Substitutions in a minibinder against a Paenibacillus nucleotide-diphospho-sugar transferase domain-containing protein

The starting design was a 90-residue helical minibinder that lay against a helix and the adjoining loop and strand of its target, a nucleotide-diphospho-sugar transferase domain-containing protein from Paenibacillus. All structures and effects described here are a structural model's predictions, plausible but untested by experiment.

Target sequence: MVFMVSYATARFYKSQKKLRRSALQYGVDQVIPIRDKDLASTSFYEKNKKILQQPRGGGYWLWKPYIIFKAMSKAKENDMIIYSDSGMEVIRPLDPLIDICKRQGGIMLFRAHNLLNKAWTKRDCFALMKCDSEDYWNAEQLMGSFCLFMNNQKNKAFVKEWLTYCLDERILTDIANQCGLNNFPEFKDHRHDQSVLSLLAVKHKIEVYRAPCQHGDRYKIQKFRHAGECSSYAAKPYKNSPYGTLLNHHRKKD

Starting binder sequence: MSKGEEFVQKTIKRINEAGIKGENALEVVQIFYYDVFGVPVDSDYDKDELKEKAEKAEENYSDKELKLIFKVNKEVMKEMGFEEKLEELR

Co-folded model of the target and the binder:
């Protein structure tokens, strides 16, 4: 079966319902819509209140690897677990992604195009994850907004590792670096759960794919569209990503 | 009977045959036609009001039921000869 997990605060409840509608039209069998109030009633929330009560990202997106892991823990062997931000709409069948994910080890992660880890990852994240070397610094960020996991013990362990690192506030949050090293000069901001995911993908040599939303097809991404260049990078290097645009990434609130 | 009325009637009938109360899905079926053709089945309704009613009706169905309703919408549209118009929506 194919499940889609999503999370919404009150401003995104309507978007979450619209995501359910579009997901069920295009290859998802069942949705698992989690709301902030559902999370607030869990023992996980009570144990992690210090992070989860902080307003940025509804607790720095700590809830994301948790809700994915919980969905995988309740699903059957070889079920497909898809995480999607509630600011997504499915606009075409997801079968191409599901099929690739199954063939390629059961983890499918996508580029957040043109974002280098050294510019978007806090130094504590690199250092405390033991990912503080050139291969990690120079890799691109992955989308934290959409990913696929085939449910098995290996892939549950990957998501559990993601969650475990995110539980460390020095790694996850915006607190000052405590590892004794400064951010790189290029540093702009930390991407939190996405930065952890991006380093884990390098660590585990996970194959990365072109973004399946409009940002992967056309350079509507603001930075590189401003330069007036269509980088052949987004168009050429992703022979493993023959699919068209399957998602609309709108980020509209209620 | 108009084309839109025929679509709605056939779709509701097939939803009922599948064991789902098709009359409760009326607005879901009507908004699907509106999205495909850019015109309402009935000239009396406001698209935004219909969309709100459809969204509310969708909340009352299980995921399995709603997925089946969407499947029937597409099947009836294809049977009525509108497969190309349906593909343009994608």
């Amino acid at each position: 079966m194919v499940f889609m997990v999503s999370y919404a605060t009150a401003r995104f409840y309507k978007s979450q319902k619209k995501l359910r509608r579009s997901a069920l039209q295009y290859g998802v069998d069942q949705v698992i819509p989690i709301r902030d109030k559902d999370l607030a009633s869990t023992s996980f929330y009570e144990k992690n209140k210090k992070i989860l009560q902080q307003p940025r990202g509804g607790g720095y997106w700590l809830w994301k690897p948790y809700i994915i892991f919980k969905a995988m823990s309740k699903a059957k062997e070889n079920d497909m677990i898809i995480y999607s931000d509630s600011g997504m709409e499915v606009i075409r069948p997801l079968d191409p992604l599901i099929d690739i994910c199954k063939r390629q080890g059961g983890i499918m992660l996508f580029r957040a195009h043109n974002l280098l880890n050294k510019a978007w990852t806090k130094r504590d994240c690199f250092a405390l994850m033991k990912c503080d070397s050139e291969d990690y610094w120079n890799a691109e960020q992955l989308m934290g907004s959409f990913c696929l996991f085939m449910n098995n013990q290996k892939n549950k362990a990957f998501v559990k590792e993601w969650l475990t690192y995110c539980l460390d506030e020095r790694i996850l949050t915006d607190i000052a670096n405590q590892c004794g090293l400064n951010n790189f000069p290029e540093f702009k901001d930390h991407r939190h759960d996405q930065s952890v995911l991006s380093l884990l993908a390098v660590k585990h040599k996970i194959e990365v794919y072109r973004a399946p939303c409009q940002h992967g097809d056309r350079y509507k991404i603001q930075k590189f569209r401003h330069a007036g260049e269509c980088s052949s990078y987004a168009a050429k290097p992703y022979k493993n990503s023959p699919y068209g645009t399957l998602l609309n990434h709108h980020r509209k609130k209620d | 009977m108009s084309k839109g009325e025929e679509f709605v009637q056939k779709t509701i009938k097939r939803i009922n045959e599948a064991g789902i109360k098709g009359e409760n899905a009326l607005e879901v079926v009507q908004i699907f036609y509106y999205d495909v053709f850019g015109v309402p089945v009935d000239s009396d309704y406001d698209k935004d009001e219909l969309k709100e009613k459809a969204e509310k009706a969708e909340e009352n169905y299980s995921d399995k039921e709603l997925k089946l309703i969407f499947k029937v919408n597409k099947e009836v549209m294809k049977e009525m000869g509108f497969e190309e118009k349906l593909e343009e929506l994608r």

The target helix presented a basic surface. From the binder's third helix, Glu58 formed a salt bridge with target Arg21, and Glu59 with target Lys17. The backbones of binder Glu58 and Tyr61 hydrogen-bonded to target Arg20.

On the binder's fourth helix, Asp63 paired with target Arg20, rested against target Leu24 and Gln30, and hydrogen-bonded to the backbone of target Val31. Binder Leu66 and Phe70 covered target Leu24, with Phe70 also reaching target Arg21 and Gln25. Binder Lys67 formed a salt bridge with target Asp29 and a hydrogen bond to the backbone of target Val28, while binder Lys74 bonded to the backbone of target Gln25. Each step was compared with the baseline, the best design up to that point.

Step 1 combined Glu55Ile and Asp63Leu, and predicted binding was greatly reduced. Binder Glu55, in the third helix, had only grazed target Lys14 and Lys18, whereas Asp63 had made polar bonds that leucine cannot form. The variant could not be placed reliably on the target. Losing the aspartate was the likelier cause, though the substitutions were not separated.

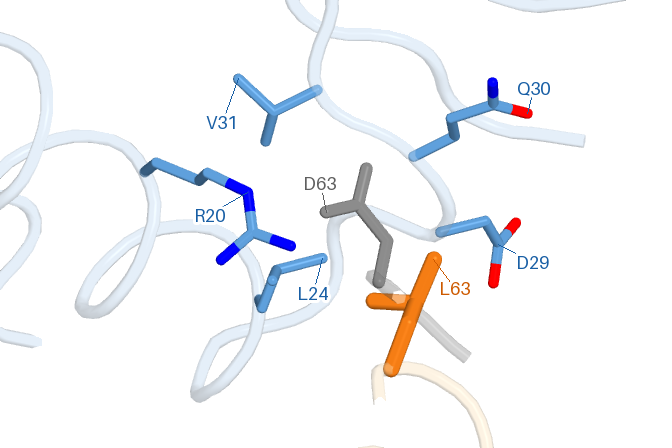
Asp63Leu near target Arg20, Leu24 and Val31, with the old side chain gray, the new one orange and target residues blue. Here and below, any dashes link polar atoms that lie close in one sampled model; the description keeps to bonds found in a majority of the models.

Step 2, Asp63Val with Phe70Tyr, sharply reduced predicted binding and left no dependable bound arrangement. Valine removed the charge facing target Arg20, and tyrosine added a hydroxyl to the ring that had lain over target Leu24. Either could have contributed.

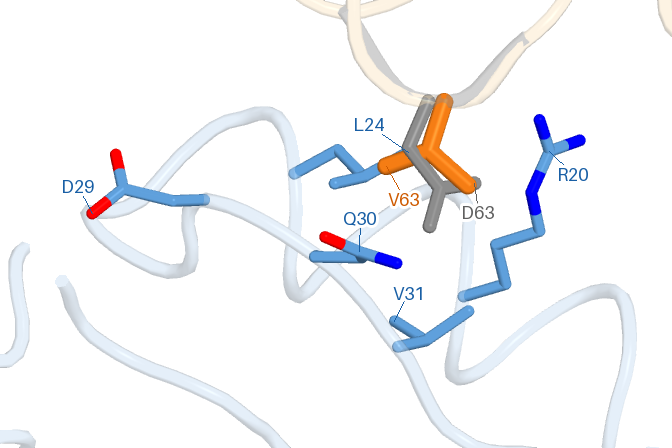
Asp63Val, overlaid on the baseline pose, with target Arg20, Leu24 and Val31.

In step 3, Asp46Thr and Lys67Arg reduced predicted binding. Binder position 46, in a loop, made no lasting target contact with either side chain. Arg67 kept the salt bridge to target Asp29 but lost the hydrogen bond to the backbone of target Val28. This suggested that lysine's compact amine suited the site better than a broad guanidinium, although an indirect effect of Thr46 remained possible.

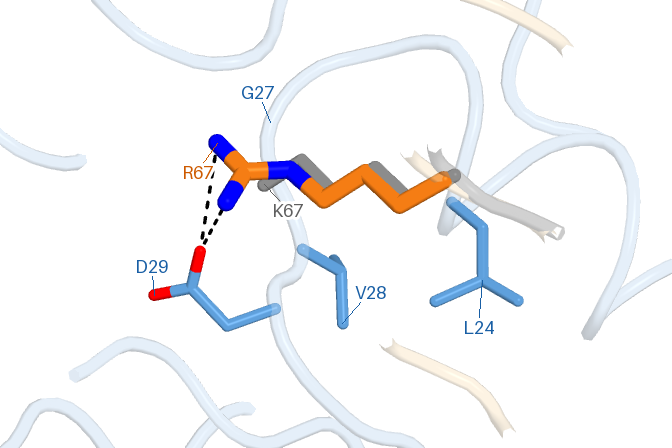
Lys67Arg beside target Val28 and Asp29.

Step 4 made Ile31Leu alone, and predicted binding was essentially unchanged. The isoleucine, in the binder's second helix, had brushed target Arg21, and leucine made no persistent contact. That marginal touch seemed to matter little, and the baseline kept Ile31.

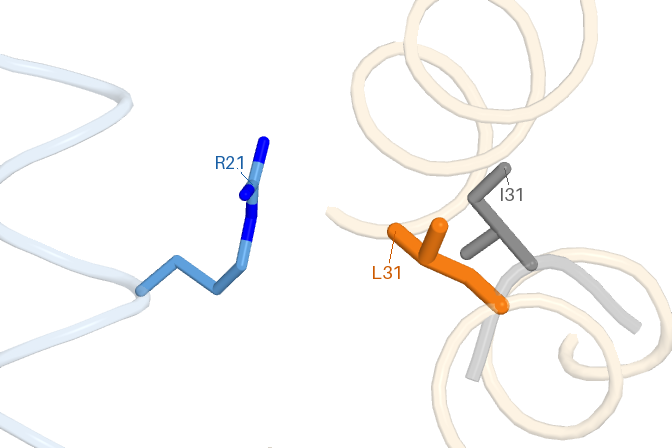
Ile31Leu near target Arg21.

With Leu66Asp in step 5, predicted binding was greatly reduced. Leucine had rested on target Leu24, and the aspartate variant found no convincing placement. A carboxylate is costly to strip of water and probably could not substitute for that hydrophobic contact.

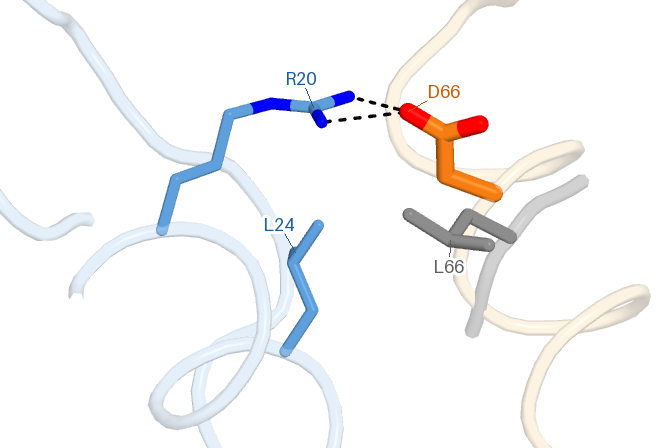
Leu66Asp with target Arg20 and Leu24.

Step 6 paired Ser62Glu with Asp63Lys and strongly reduced predicted binding. Binder Ser62, in the loop before the fourth helix, had only skimmed target Arg20, but Asp63 had been its salt-bridge partner. The complex became uncertain, plausibly because lysine brought a positive charge toward that arginine. The glutamate's share was unknown.

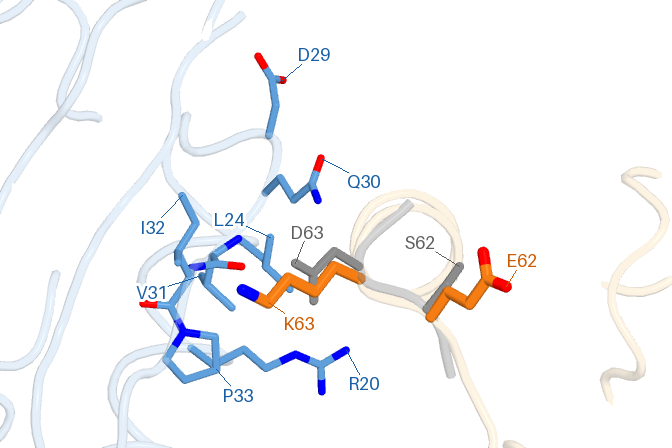
Asp63Lys and Ser62Glu, overlaid on the baseline pose, with target Arg20, Gln30 and Val31.

Step 7 introduced Glu59Arg and Tyr61Leu, and predicted binding was reduced. Arg59 still lay against target Lys17, but like charges now stood where the salt bridge had been. Leu61, in the binder loop, preserved the backbone hydrogen bond to target Arg20, making the charge reversal the more probable cause.

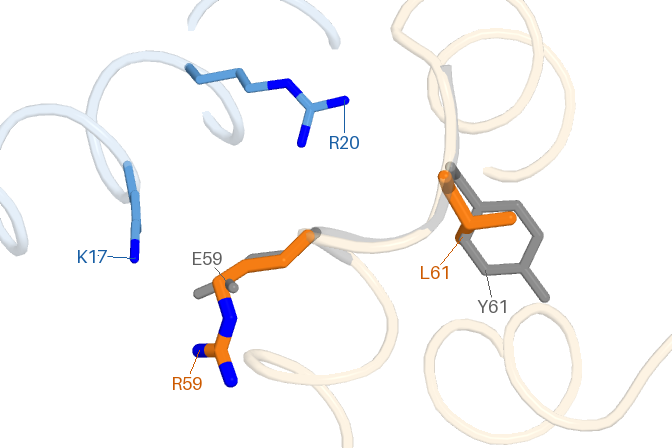
Glu59Arg and Tyr61Leu with target Lys17 and Arg20.

Asp63Ile, made alone in step 8, greatly reduced predicted binding, and no trustworthy complex emerged. Isoleucine could offer hydrophobic contact to target Leu24, but its side chain could neither pair with target Arg20 nor bond to the backbone of target Val31. This isolated the importance of Asp63, and the missing carboxylate could also account for the leucine, valine and lysine results.

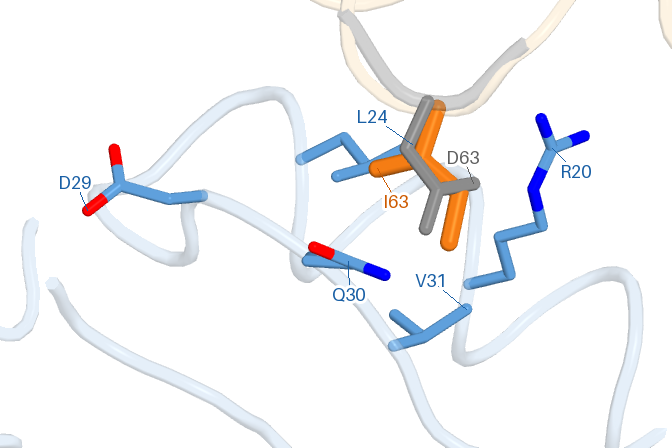
Asp63Ile, overlaid on the baseline pose, with target Arg20, Leu24 and Val31.

In step 9, Glu59Lys left predicted binding much reduced. The acid that had paired with target Lys17 became a base, and the binder no longer had a well-defined position. Together with the earlier arginine variant, this pointed to a preference for negative charge here.

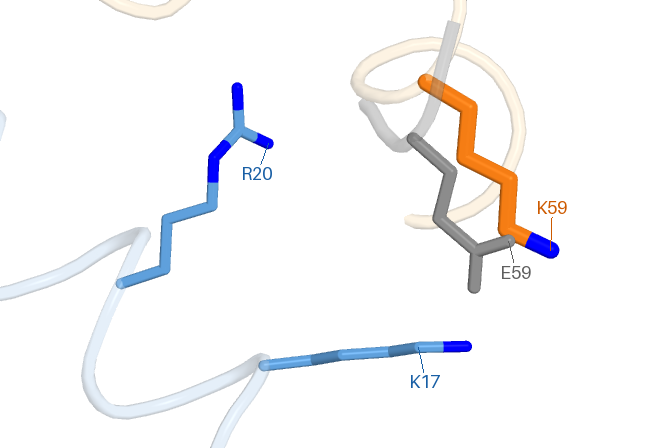
Glu59Lys near target Lys17 and Arg20.

Step 10 combined Leu66Tyr and Arg90Phe, which reduced predicted binding. Tyr66 kept contact with target Leu24, reached target Arg21 and hydrogen-bonded to target Gln25. At the binder's C terminus, Phe90 settled against target Tyr26, which arginine had only grazed, and the backbone of binder Leu89 bonded to the same tyrosine. However, binder Phe70 lost its hold on target Arg21 and Leu24, and binder Lys74 lost its bond to target Gln25. The bulkier Tyr66 may have displaced Phe70, costing more than the new contacts supplied.

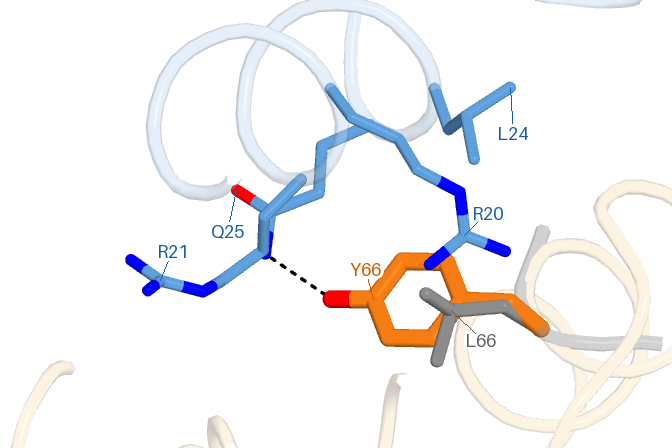
Leu66Tyr with target Arg21, Leu24 and Gln25.

Phe70His in step 11 sharply reduced predicted binding. The phenyl ring had spanned target Arg21, Leu24 and Gln25, and with histidine the binder could not be positioned with confidence. A smaller, more polar ring was probably a poor cover for the leucine and the aliphatic parts of its neighbours.

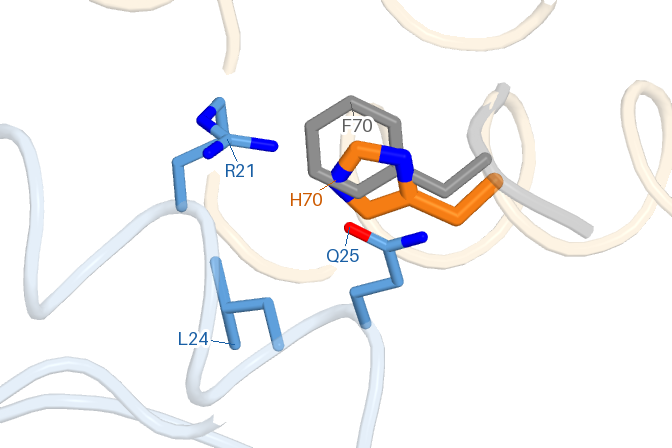
Phe70His with target Arg21, Leu24 and Gln25.

Step 12 combined Glu55Val and Leu89Met, and predicted binding was improved. Where glutamate had made only glancing contacts, Val55 sat against target Lys17, presumably using the lysine's hydrocarbon stem. Met89, in the binder's fifth helix, lightly touched target Gln25 and Tyr26, whereas leucine had made no steady contact. The gain came despite binder Lys51 approaching the like-charged target Arg21. Neither substitution could be credited alone, and both entered the baseline.

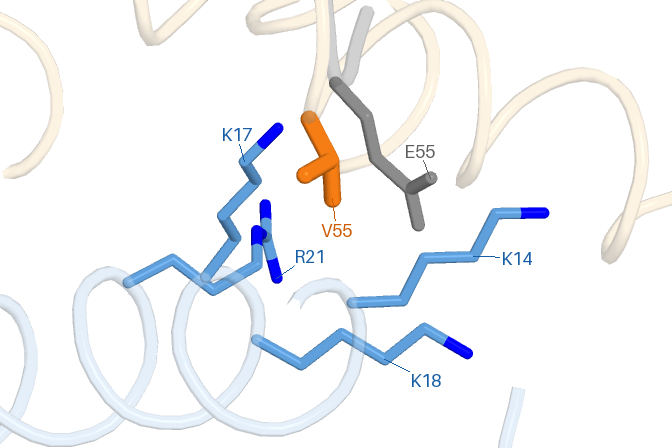
Glu55Val among target Lys14, Lys17, Lys18 and Arg21.

In step 13, Phe32Asn and Lys67Glu greatly reduced predicted binding relative to the new baseline, with no reliable complex to inspect. Glu67 would have faced target Asp29 with a like charge and could not donate lysine's hydrogen bond to target Val28. Binder Phe32, in the second helix, had scarcely met target Gln25, but replacing it might also have disturbed the binder's fold.

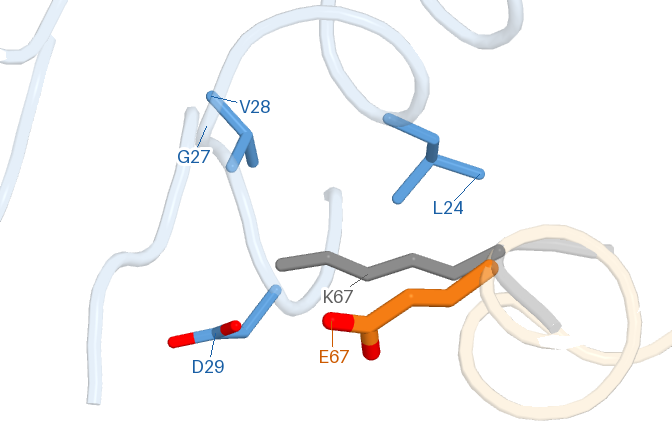
Lys67Glu, overlaid on the baseline pose, with target Val28 and Asp29.

Glu58Asp, made alone in step 14, improved predicted binding. The shorter acid retained the salt bridge and close contact with target Arg21, along with the backbone hydrogen bond to target Arg20. Elsewhere, binder Val55 gained contact with target Lys18, binder Lys67 settled against target Val28, and binder Lys51 no longer sat near target Arg21. Aspartate may have allowed a snugger fit with the same charge pairing, and it was carried forward.

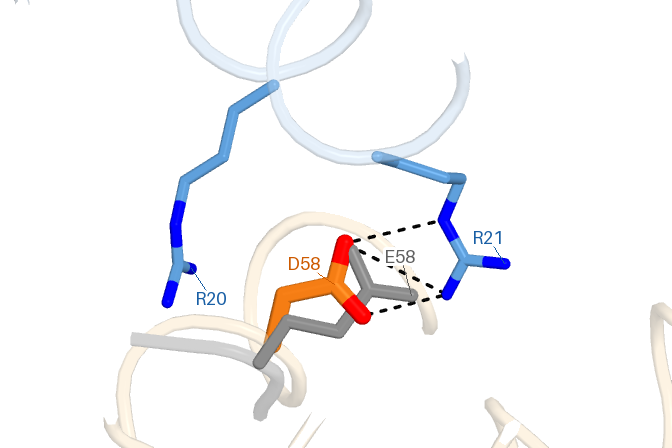
Glu58Asp beside target Arg20 and Arg21.

Step 15 made Ala54Gln and Asp58Leu, and predicted binding was strongly reduced. In the binder's third helix, Gln54 hydrogen-bonded to target Arg21, which alanine had hardly reached. Leu58 kept the backbone bond to target Arg20 and still leaned on target Arg21, but the salt bridge vanished, as did the packing of binder Lys67 against target Val28. A neutral hydrogen bond apparently could not replace the charge pair, though the glutamine may have carried its own cost.

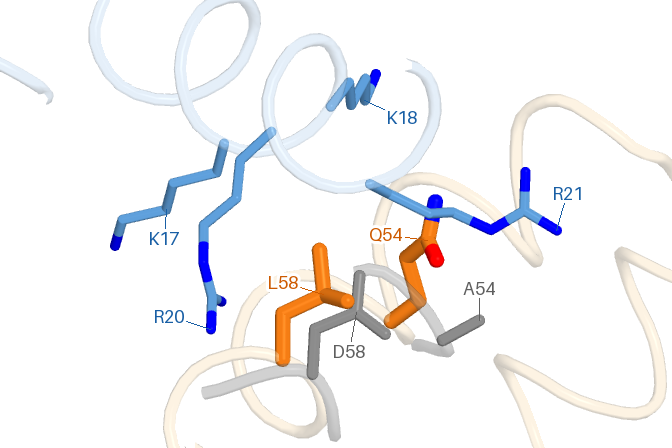
Asp58Leu and Ala54Gln with target Lys17, Lys18, Arg20 and Arg21.

Glu59Trp and Phe70Leu, in step 16, greatly reduced predicted binding and left the binder's placement unresolved. Tryptophan removed the acid facing target Lys17, while leucine replaced the broad ring over target Arg21, Leu24 and Gln25. Both positions had already been sensitive to single substitutions, so either could have been responsible.

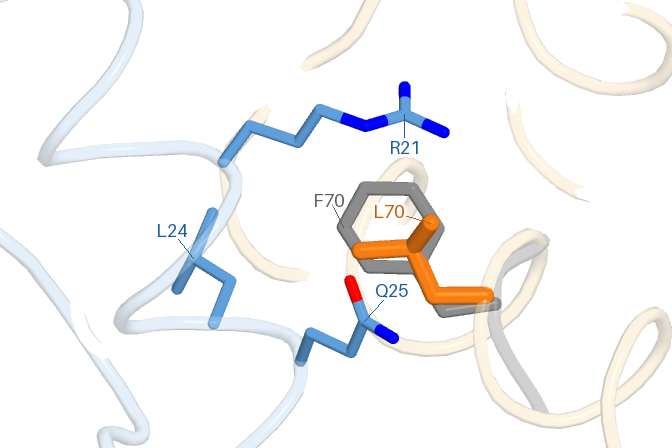
Phe70Leu with target Arg21, Leu24 and Gln25.

The best design was the one from step 14, carrying Glu55Val, Glu58Asp and Leu89Met. Its predicted binding was greatly improved over the start, and its interface was modelled with confidence. That model also showed binder Lys51 in a salt bridge with target Glu89 and the backbone of binder Arg90 bonded to target Arg92, while the original hydrogen bond from binder Lys74 no longer appeared.

Final binder sequence: MSKGEEFVQKTIKRINEAGIKGENALEVVQIFYYDVFGVPVDSDYDKDELKEKAVKADENYSDKELKLIFKVNKEVMKEMGFEEKLEEMR

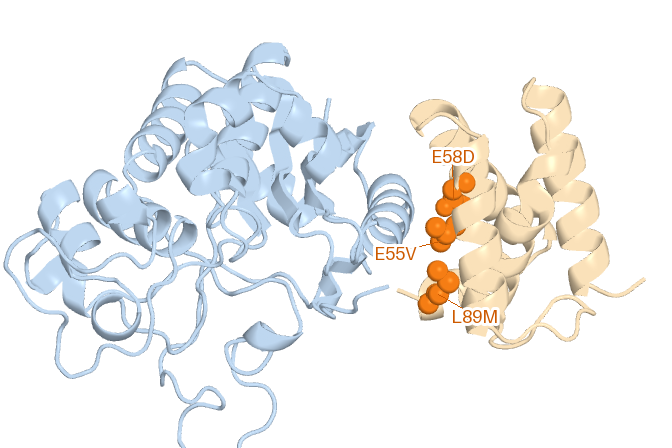
The final complex, with the target pale blue, the binder pale orange and side chains that differ from the start as orange spheres.

Overall, the predictions favored acids facing the target's basic helix: binder Asp63 for target Arg20 and the Val31 backbone, binder Glu59 for target Lys17, and aspartate over glutamate at binder position 58 for target Arg21. They favored hydrophobic cover for target Leu24 from binder Leu66 and Phe70, and lysine at binder position 67 to engage both target Asp29 and the Val28 backbone. Binder Val55, against the target's lysines, was favored together with Met89. The changes to avoid were replacing Asp63, removing or reversing the charges at binder positions 58, 59 and 67, putting an acid or a bulky ring at 66, and exchanging Phe70 for a smaller or more polar side chain, though several of these cautions rested on paired substitutions.